The site on this bacterial nucleotidyltransferase domain-containing protein poses a mixed chemical problem. Hydrophobic side chains from helices and strands lie among charged and polar groups, so a binder has to cover the greasy surface without stranding those groups away from water or a partner. The binder here is a 117-residue nanobody. Every verdict on binding comes from a predicted interface, so structures and outcomes alike are computed, not measured.

Target sequence: MMITQKQIEEIIDRISSHFKPSKIILFGSYGEGVPTPDSDLDLLVVVKDSDQPRYKRAREIRKLLWGIIDIPKDILVYTQEEIGEWKGVKEAFITSVLEKGKIVYEN

Starting nanobody: QLQLVESGGGLVQAGGSMRLSCAASGFSIILSMGWHRQAPGKQRELVAKIIFRRTDYDDSVKGRFTISRDNTKNTVYLQMNSLKVEDTAVYYCAAEDLLVSGSKYYWGQGTQVTVSS

This is the structural model for those sequences.
């Protein structure tokens, strides 16, 4: 089942209101503009800083999005510092996300 | 099949107001909608953009122009108040579809706004 306009807008509103990120980037098949009904929703959320490891940040976002969509989700939450550590590394996964993804929120 | 249709341009006196409309059709998920303008002899420049609920304005129009969107009609509006002769330009509606490959803007045909002193 494909994501709808209303669903993506609600997801972005919920994340931006609760976490106040600097960016939200849609990547994977949705970010590349070629999704199928079986596609995951792939989100990169960039925050200013965090005291928690990445997996706990992602878990909090998954909890926040509970009930909005049935689509499998892949959530990544990086700090601005963590993004900076990888920016010069070509072929890194996160570099690919930053280059090929679509910015759906930016503060 | 993606289309943007502008309306609402014309001639207005300095200090006056005008409202532009742009209706979008054929888009899968609209990432952004906005307005650019091109004055004679100048490059096309961003005026205002709305990405979902966030708005961005060029400094030259802040406080005078307001962008808004009617979610039920996929229509964006530009309310232009306190118009100046310097606002004279062709105004173009622009939109991005989230589900189209690459970074691609779709453009309307433009509507002339002329502000007379």
């Amino acid at each position: 089942m494909m994501i709808t306009q209303k669903q993506i807008e609600e997801i972005i509103d919920r994340i931006s209101s609760h976490f106040k990120p600097s960016k939200i980037i849609l990547f994977g098949s949705y970010g590349e503009g070629v999704p199928t009904p079986d596609s995951d929703l792939d989100l990169l959320v960039v925050v200013k800083d965090s005291d928690q490891p990445r997996y706990k940040r992602a878990r909090e976002i998954r909890k926040l999005l509970w009930g909005i969509i049935d689509i499998p989700k892949d959530i990544l939450v990086y700090t601005q510092e963590e993004i900076g550590e990888w920016k010069g590394v070509k072929e890194a996964f996160i570099t690919s996300v930053l280059e090929k993804g679509k910015i759906v929120y930016e503060n | 099949q993606l289309q943007l249709v502008e309306s609402g341009g014309g001639l207005v006196q300095a200090g006056g107001s005008m409202r532009l409309s742009c209706a979008a059709s054929g888009f899968s998920i609209i990432l952004s909608m906005g307005w650019h303008r091109q004055a004679p002899g100048k490059q096309r420049e961003l005026v205002a953009k709305i990405i979902f609920r966030r708005t961005d304005y060029d400094d030259s129009v802040k406080g005078r122009f307001t962008i808004s969107r009617d979610n039920t009609k996929n229509t964006v509006y530009l309310q232009m108040n306190s118009l100046k002769v310097e606002d004279t330009a062709v105004y173009y509606c622009a939109a991005e579809d989230l589900l189209v490959s690459g970074s691609k803007y779709y453009w309307g045909q433009g509507t002339q706004v002329t502000v007379s002193s």

Numbering runs sequentially along each chain, with no antibody scheme. At the start, CDR1 lays I29 against target I3, T4, Q5 and I8. CDR2 sets F52 among target I8, E9, I12 and V104, while R53 pairs with target D13. In CDR3, L98 meets target L26 and K102, and L99 meets target Y30 and P35. This nanobody is the first working design.

## Variant 1

With L31I/R53K, modelled binding to the target rises. In CDR1, I31 keeps the leucine's contact with target V104 and adds target K102, while K53 in CDR2 preserves the salt bridge to target D13 with less packing. Binder L98 gains target Y30, and binder I30 loses its backbone hydrogen bond to target Q5. Isoleucine may fit the strand better, though neither mutation is tested alone. Both carry forward.

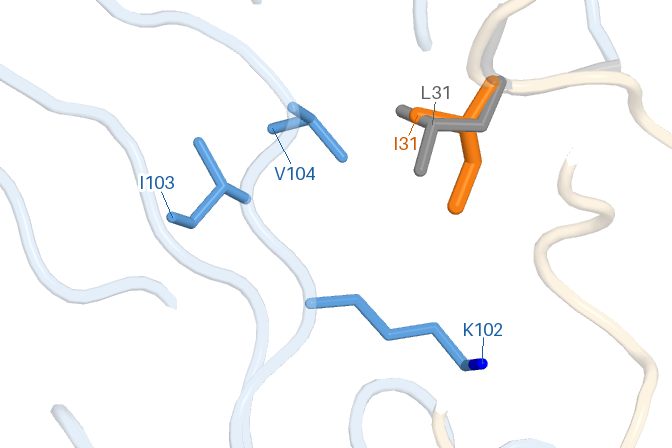
L31I beside target K102, I103 and V104, with the old side chain gray, the new one orange and target residues blue. Dashes in these pictures mark polar contacts in a single prediction; the text follows the consensus of the predictions, so the two can differ.

## Variant 2

If L98Y/V100A goes ahead, the working design is predicted to remain by far the better binder. These CDR3 positions supply leucine packing against target L26 and Y30 and a backbone hydrogen bond to target K102. The variant has no reliable pose. A bulkier, more polar tyrosine may not fit where the leucine sits.

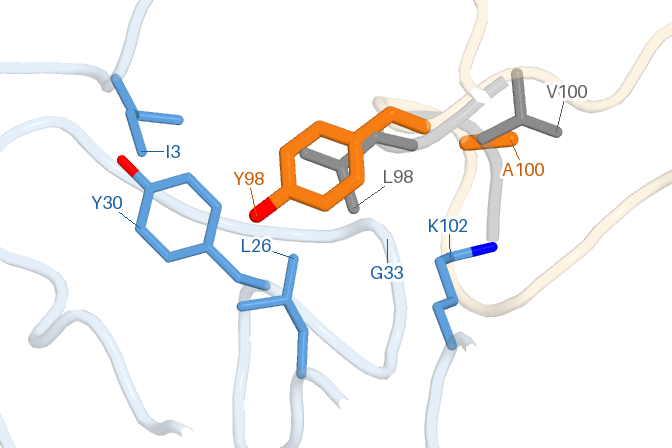
L98Y/V100A laid onto the earlier pose, with target I3, L26, Y30, G33 and K102.

## Variant 3

There is reason to expect that I51R/K53G/D97E/V100P makes binding much weaker. In the working design, I51 rests on target V104, K53 pairs with target D13, and D97 grazes target K102, to which the backbone of binder V100 bonds. Glycine cannot form the salt bridge and proline restricts the backbone, but without a dependable pose the cause stays open.

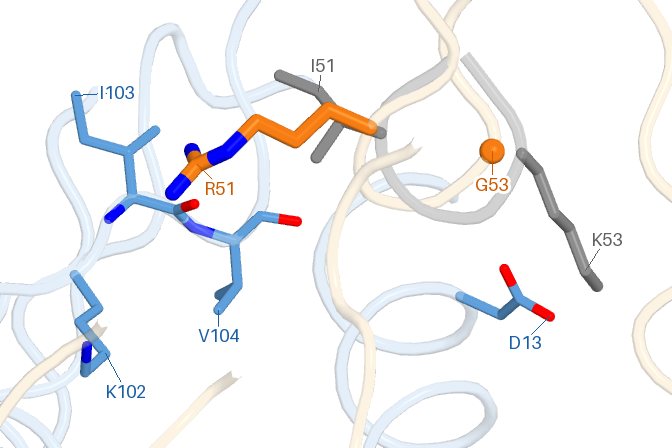
I51R/K53G laid onto the earlier pose, with target D13, K102, I103 and V104.

## Variant 4

Once S28A/I51T/F52V/G102A is made, the nanobody is predicted to grip far more loosely than the working design, and its placement is uncertain. Valine probably cannot fill the space F52 occupies between target I8, I12 and V104. The other mutations disturb a light touch on target Q5, packing against target V104, and a CDR3 glycine whose backbone bonds to target E32 and K102.

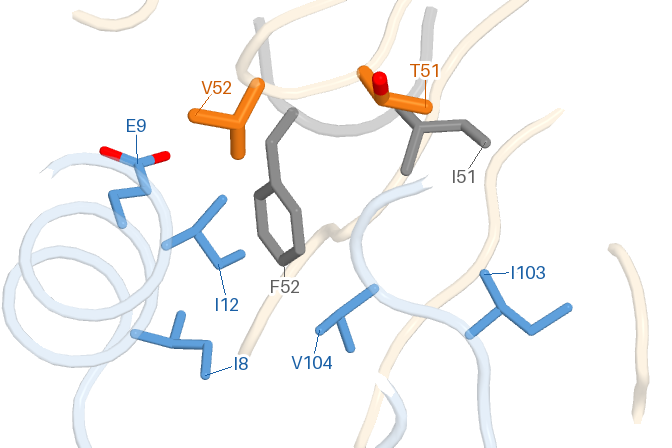
I51T/F52V beside target I8, E9, I12, I103 and V104.

## Variant 5

With S28Y/F52Y, modelled binding holds about steady. Where S28 only brushes target Q5, Y28 lies against target M2 and hydrogen-bonds to the backbone of target I3. Binder Y52 keeps target I12 but trades target I8, E9 and V104 for Y105 and a hydrogen bond to D13. CDR1 gains further contacts while binder I51 and R54 lose theirs, so gains and losses may cancel. Neither mutation is kept.

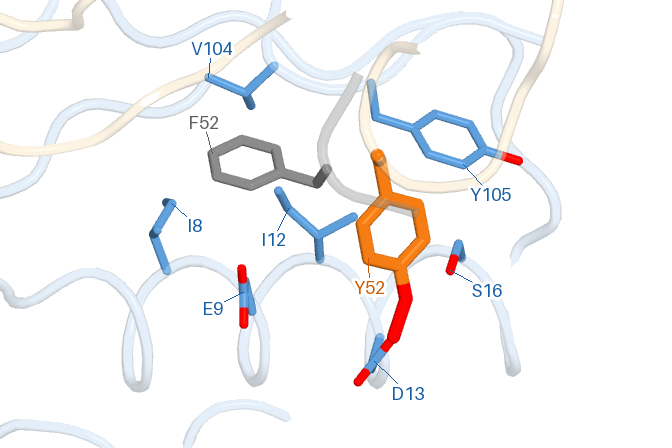
F52Y among target I8, E9, I12, D13, V104 and Y105.

## Variant 6

If S28R/K53D/L98I/G102I goes ahead, the working design is expected to bind far better than the variant, for which no trustworthy pose emerges. Aspartate at binder position 53 would face target D13 with a like charge. The two isoleucines could also upset CDR3, altering its fit against target L26 and Y30 and crowding a glycine position.

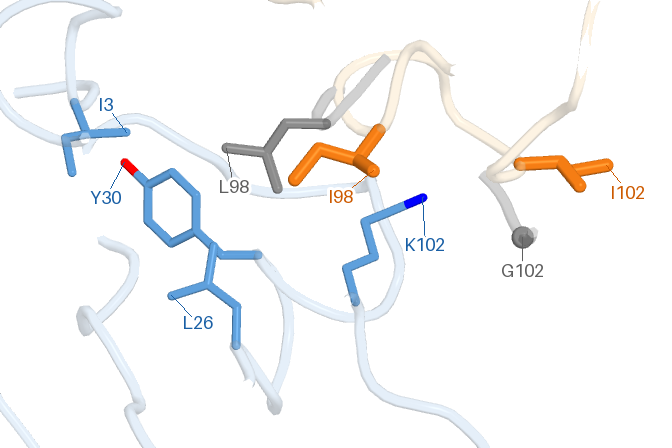
L98I/G102I laid onto the earlier pose, with target I3, L26, Y30 and K102.

## Variant 7

The expectation for I29L/D97S is much weaker binding. Binder I29 sits against target T4 and Q5, and binder D97 hardly reaches target K102. Those contacts do little to explain why the variant cannot be placed reliably; one of the two residues may help shape its loop.

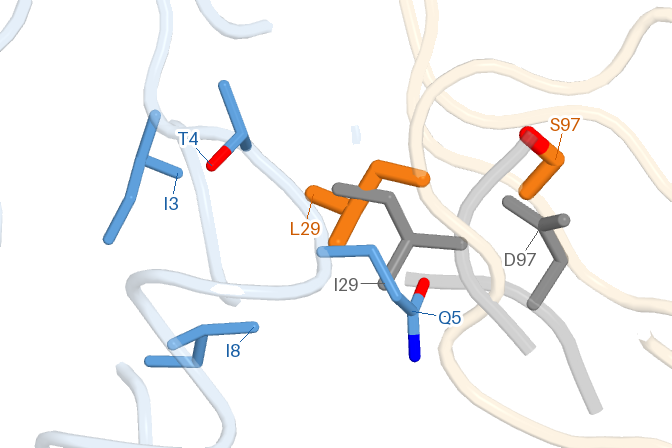
I29L/D97S with target I3, T4, Q5 and I8.

## Variant 8

Once I29E/F52L is made, the computed grip is far looser than the working design's, with no settled pose. Glutamate brings a charge to where isoleucine lies on target T4 and Q5, and leucine removes the ring spanning target I8, E9, I12 and V104. Either could spoil packing along the helix.

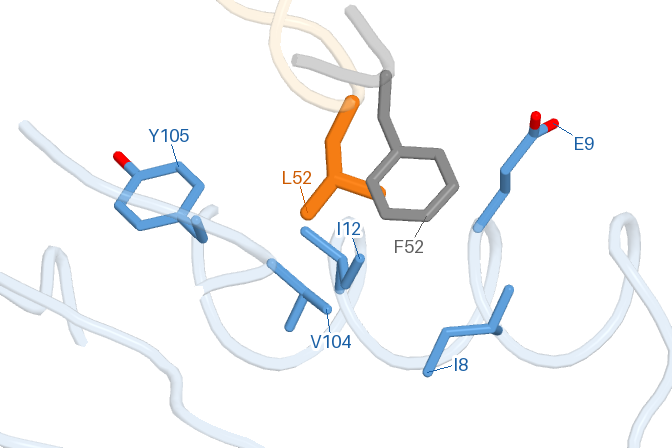
F52L laid onto the earlier pose, with target I8, E9, I12, V104 and Y105.

## Variant 9

With K53R/D97E, modelled binding drops sharply. Both charges are conserved, yet the pose becomes unreliable. Arginine already pairs with target D13 in the starting nanobody, so suspicion falls on D97E, although the aspartate's faint contact with target K102 offers no explanation.

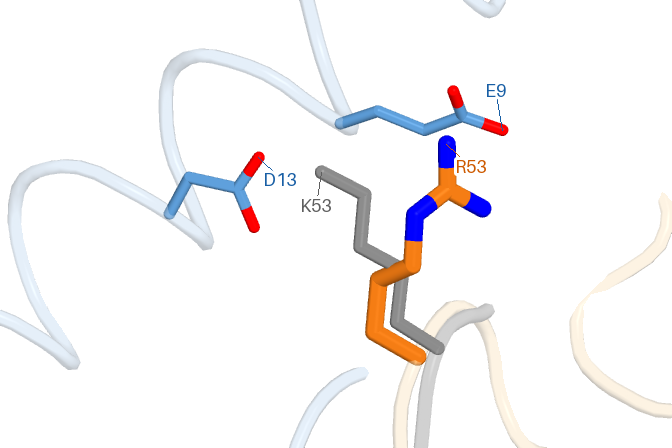
K53R laid onto the earlier pose, with target E9 and D13.

## Variant 10

If I51V/L99V goes ahead, the working design stays well ahead in predicted binding. Binder I51 covers target V104, and binder L99 covers target P35. Each valine is a carbon smaller and may fall short of its partner, though there is no firm pose to check.

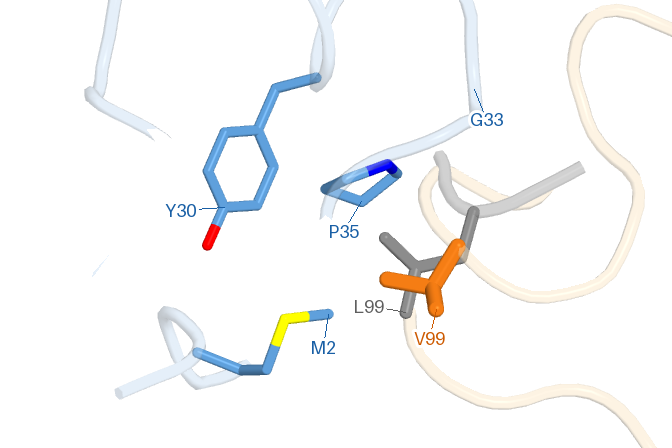
L99V beside target M2, Y30, G33 and P35.

## Variant 11

There is reason to expect that F52Y/K53G/R54G/S101I makes binding much stronger. Binder Y52 lies against target E9, I12 and Y105, and its backbone now hydrogen-bonds to the backbone of target E106. The glycines give up the salt bridge to target D13 and the hold on target Y105 and N107, leaving only light contact. In CDR3, I101 just skims target G33, L99 leaves target P35, and V100 loses its bond to target K102.

Since F52Y brings no net gain in variant 5, a plausible reading is that the glycines let CDR2 settle against the target strand. No mutation is isolated, and all four carry forward.

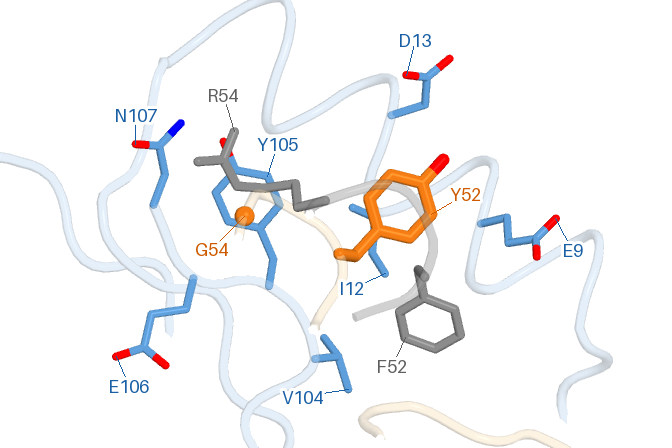
F52Y/R54G with target E9, I12, D13 and V104 through N107.

## Variant 12

Once I29N/G53E/E96Y/D97E is made, the nanobody is expected to hold far more loosely than the working design, and no credible pose is found. Asparagine makes the contact with target T4 and Q5 polar, and E53 would bring an acid near target E106. Binder E96 and D97, both next to target K102, change too, so several causes are possible.

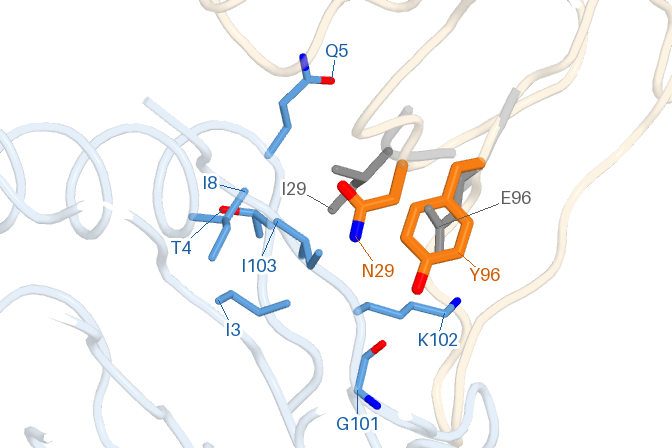
I29N/E96Y laid onto the earlier pose, with target I3, T4, Q5, I8 and G101 through I103.

## Variant 13

With Y52F/K104Y, modelled binding drops. Binder F52 keeps the tyrosine's packing and its backbone bond to target E106, and adds target V104. Binder position 104 makes no lasting contact as either residue, and I30, L98 and L99 in the binder all gain contacts. The contacts therefore do not explain the loss, which could lie with the missing hydroxyl or an indirect effect in CDR3.

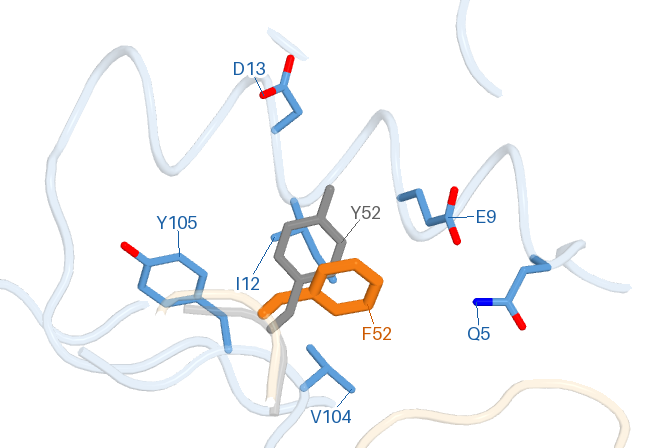
Y52F among target Q5, E9, I12, D13, V104 and Y105.

## Variant 14

If I31Q/L98D goes ahead, the working design is predicted to be much the better binder. The nanobody adopts a different pose. Its position 31 loses target K102 and V104, and D98 abandons target L26 and Y30 for a salt bridge with target R62. Polar replacements apparently cannot hold the original hydrophobic patches, and the new charge pair does not compensate.

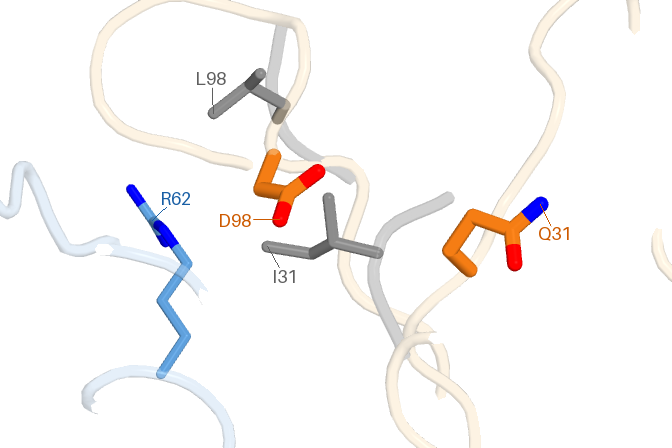
I31Q/L98D with target R62, the old binder laid onto the new pose.

## Variant 15

The expectation for I31V/K49Y/V100W/I101S is weaker binding. The smaller V31 retains target V104 but loses target K102, and Y49 in CDR2 replaces a salt bridge to target E106 with a hydrogen bond. Binder W100 gains a backbone bond to target K102, and binder S101 settles against target G33. The losses seem to outweigh these gains.

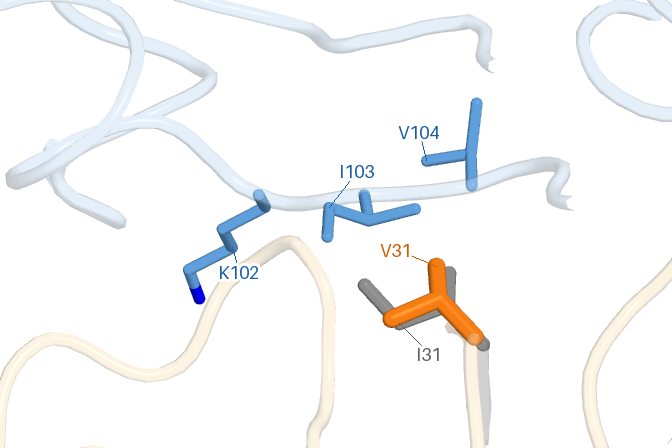
I31V beside target K102, I103 and V104.

## Variant 16

Once Y52L/L98K is made, the predicted grip is far looser than the working design's, and the pose is unresolved. The ring lying against target E9, I12 and Y105 disappears, and a charge replaces the leucine on target L26 and Y30. Both changes plausibly cost hydrophobic packing.

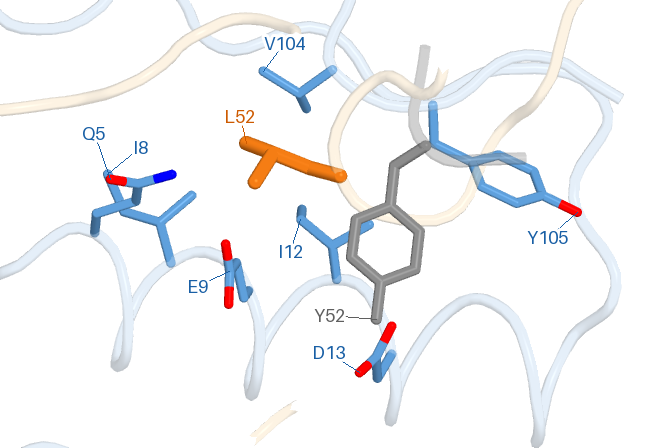
Y52L among target Q5, I8, E9, I12, D13, V104 and Y105.

## Variant 17

With G53A/L98T, modelled binding falls steeply, leaving no convincing pose. Threonine is shorter and more polar than the leucine that reaches target L26 and Y30. Alanine might also hinder the approach of CDR2 to target Y105, E106 and N107.

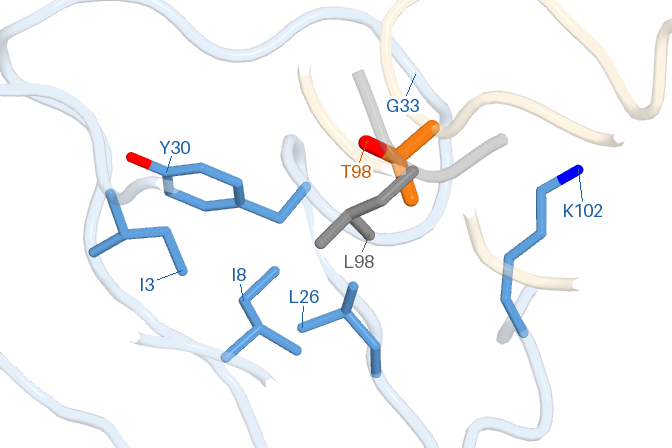
L98T with target I3, I8, L26, Y30, G33 and K102.

## Variant 18

If S28Y/I51R goes ahead, the working design is predicted to be outperformed. As in variant 5, Y28 replaces a glancing contact with packing on target M2 and a hydrogen bond to the backbone of target I3. Binder R51 exchanges broad packing along target I103 through E106 for contact with target E106 and a bond to its backbone.

Elsewhere, binder E96 gains a salt bridge to target K102, and binder I29 and Y52 add target I8 and V104, respectively. Binder I31 loses target V104, binder K49 its salt bridge and binder D97 its backbone bond. Both mutations appear earlier in variants that bring no gain, which suggests that their surroundings matter. Both carry forward.

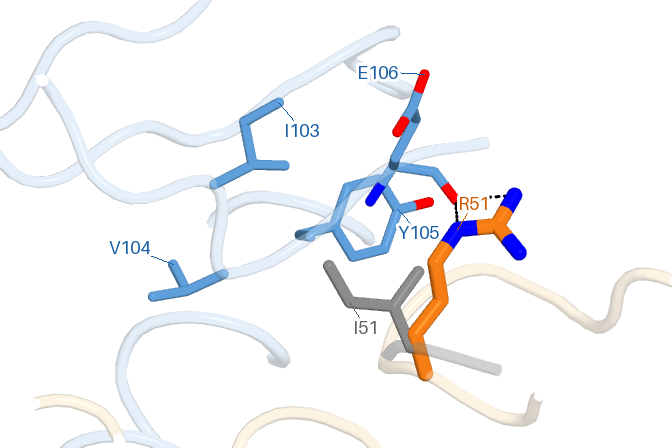
I51R beside target I103, V104, Y105 and E106.

## What the target wants

Variant 18 is the best design overall, predicted to bind far better than the start and modelled with a confident interface. It carries S28Y/L31I/I51R/F52Y/R53G/R54G/S101I.

Final nanobody: QLQLVESGGGLVQAGGSMRLSCAASGFYIIISMGWHRQAPGKQRELVAKIRYGGTDYDDSVKGRFTISRDNTKNTVYLQMNSLKVEDTAVYYCAAEDLLVIGSKYYWGQGTQVTVSS

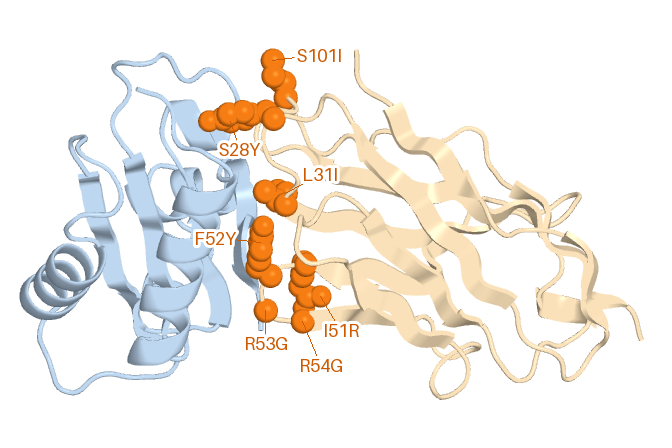
The final complex, with the target pale blue, the binder pale orange and side chains that differ from the start as orange spheres.

The predictions favor hydrophobic packing bordered by hydrogen bonds that involve the backbone. In CDR1, that means tyrosine at 28 reaching target M2 and I3, isoleucine at 29 along the start of the helix, and isoleucine at 31 against target K102. In CDR2, they favor an aromatic ring at 52, tyrosine in the best design, between target I12 and Y105. With glycines at 53 and 54, binder R51 and Y52 both bond to the backbone of target E106, and the salt bridge to target D13 is dispensable. In CDR3, they favor leucines at 98 and 99 for target L26 and P35, while binder E96 and the backbones of V100 and G102 satisfy target K102.

The predictions disfavor variants that put an aliphatic residue at binder position 52, replace binder I29 or L98, or shorten binder I31 or L99. Every variant that alters binder D97 also fares poorly, despite its sparse contacts. Because these mutations always come in groups, each is a warning from the models and not a proven cause.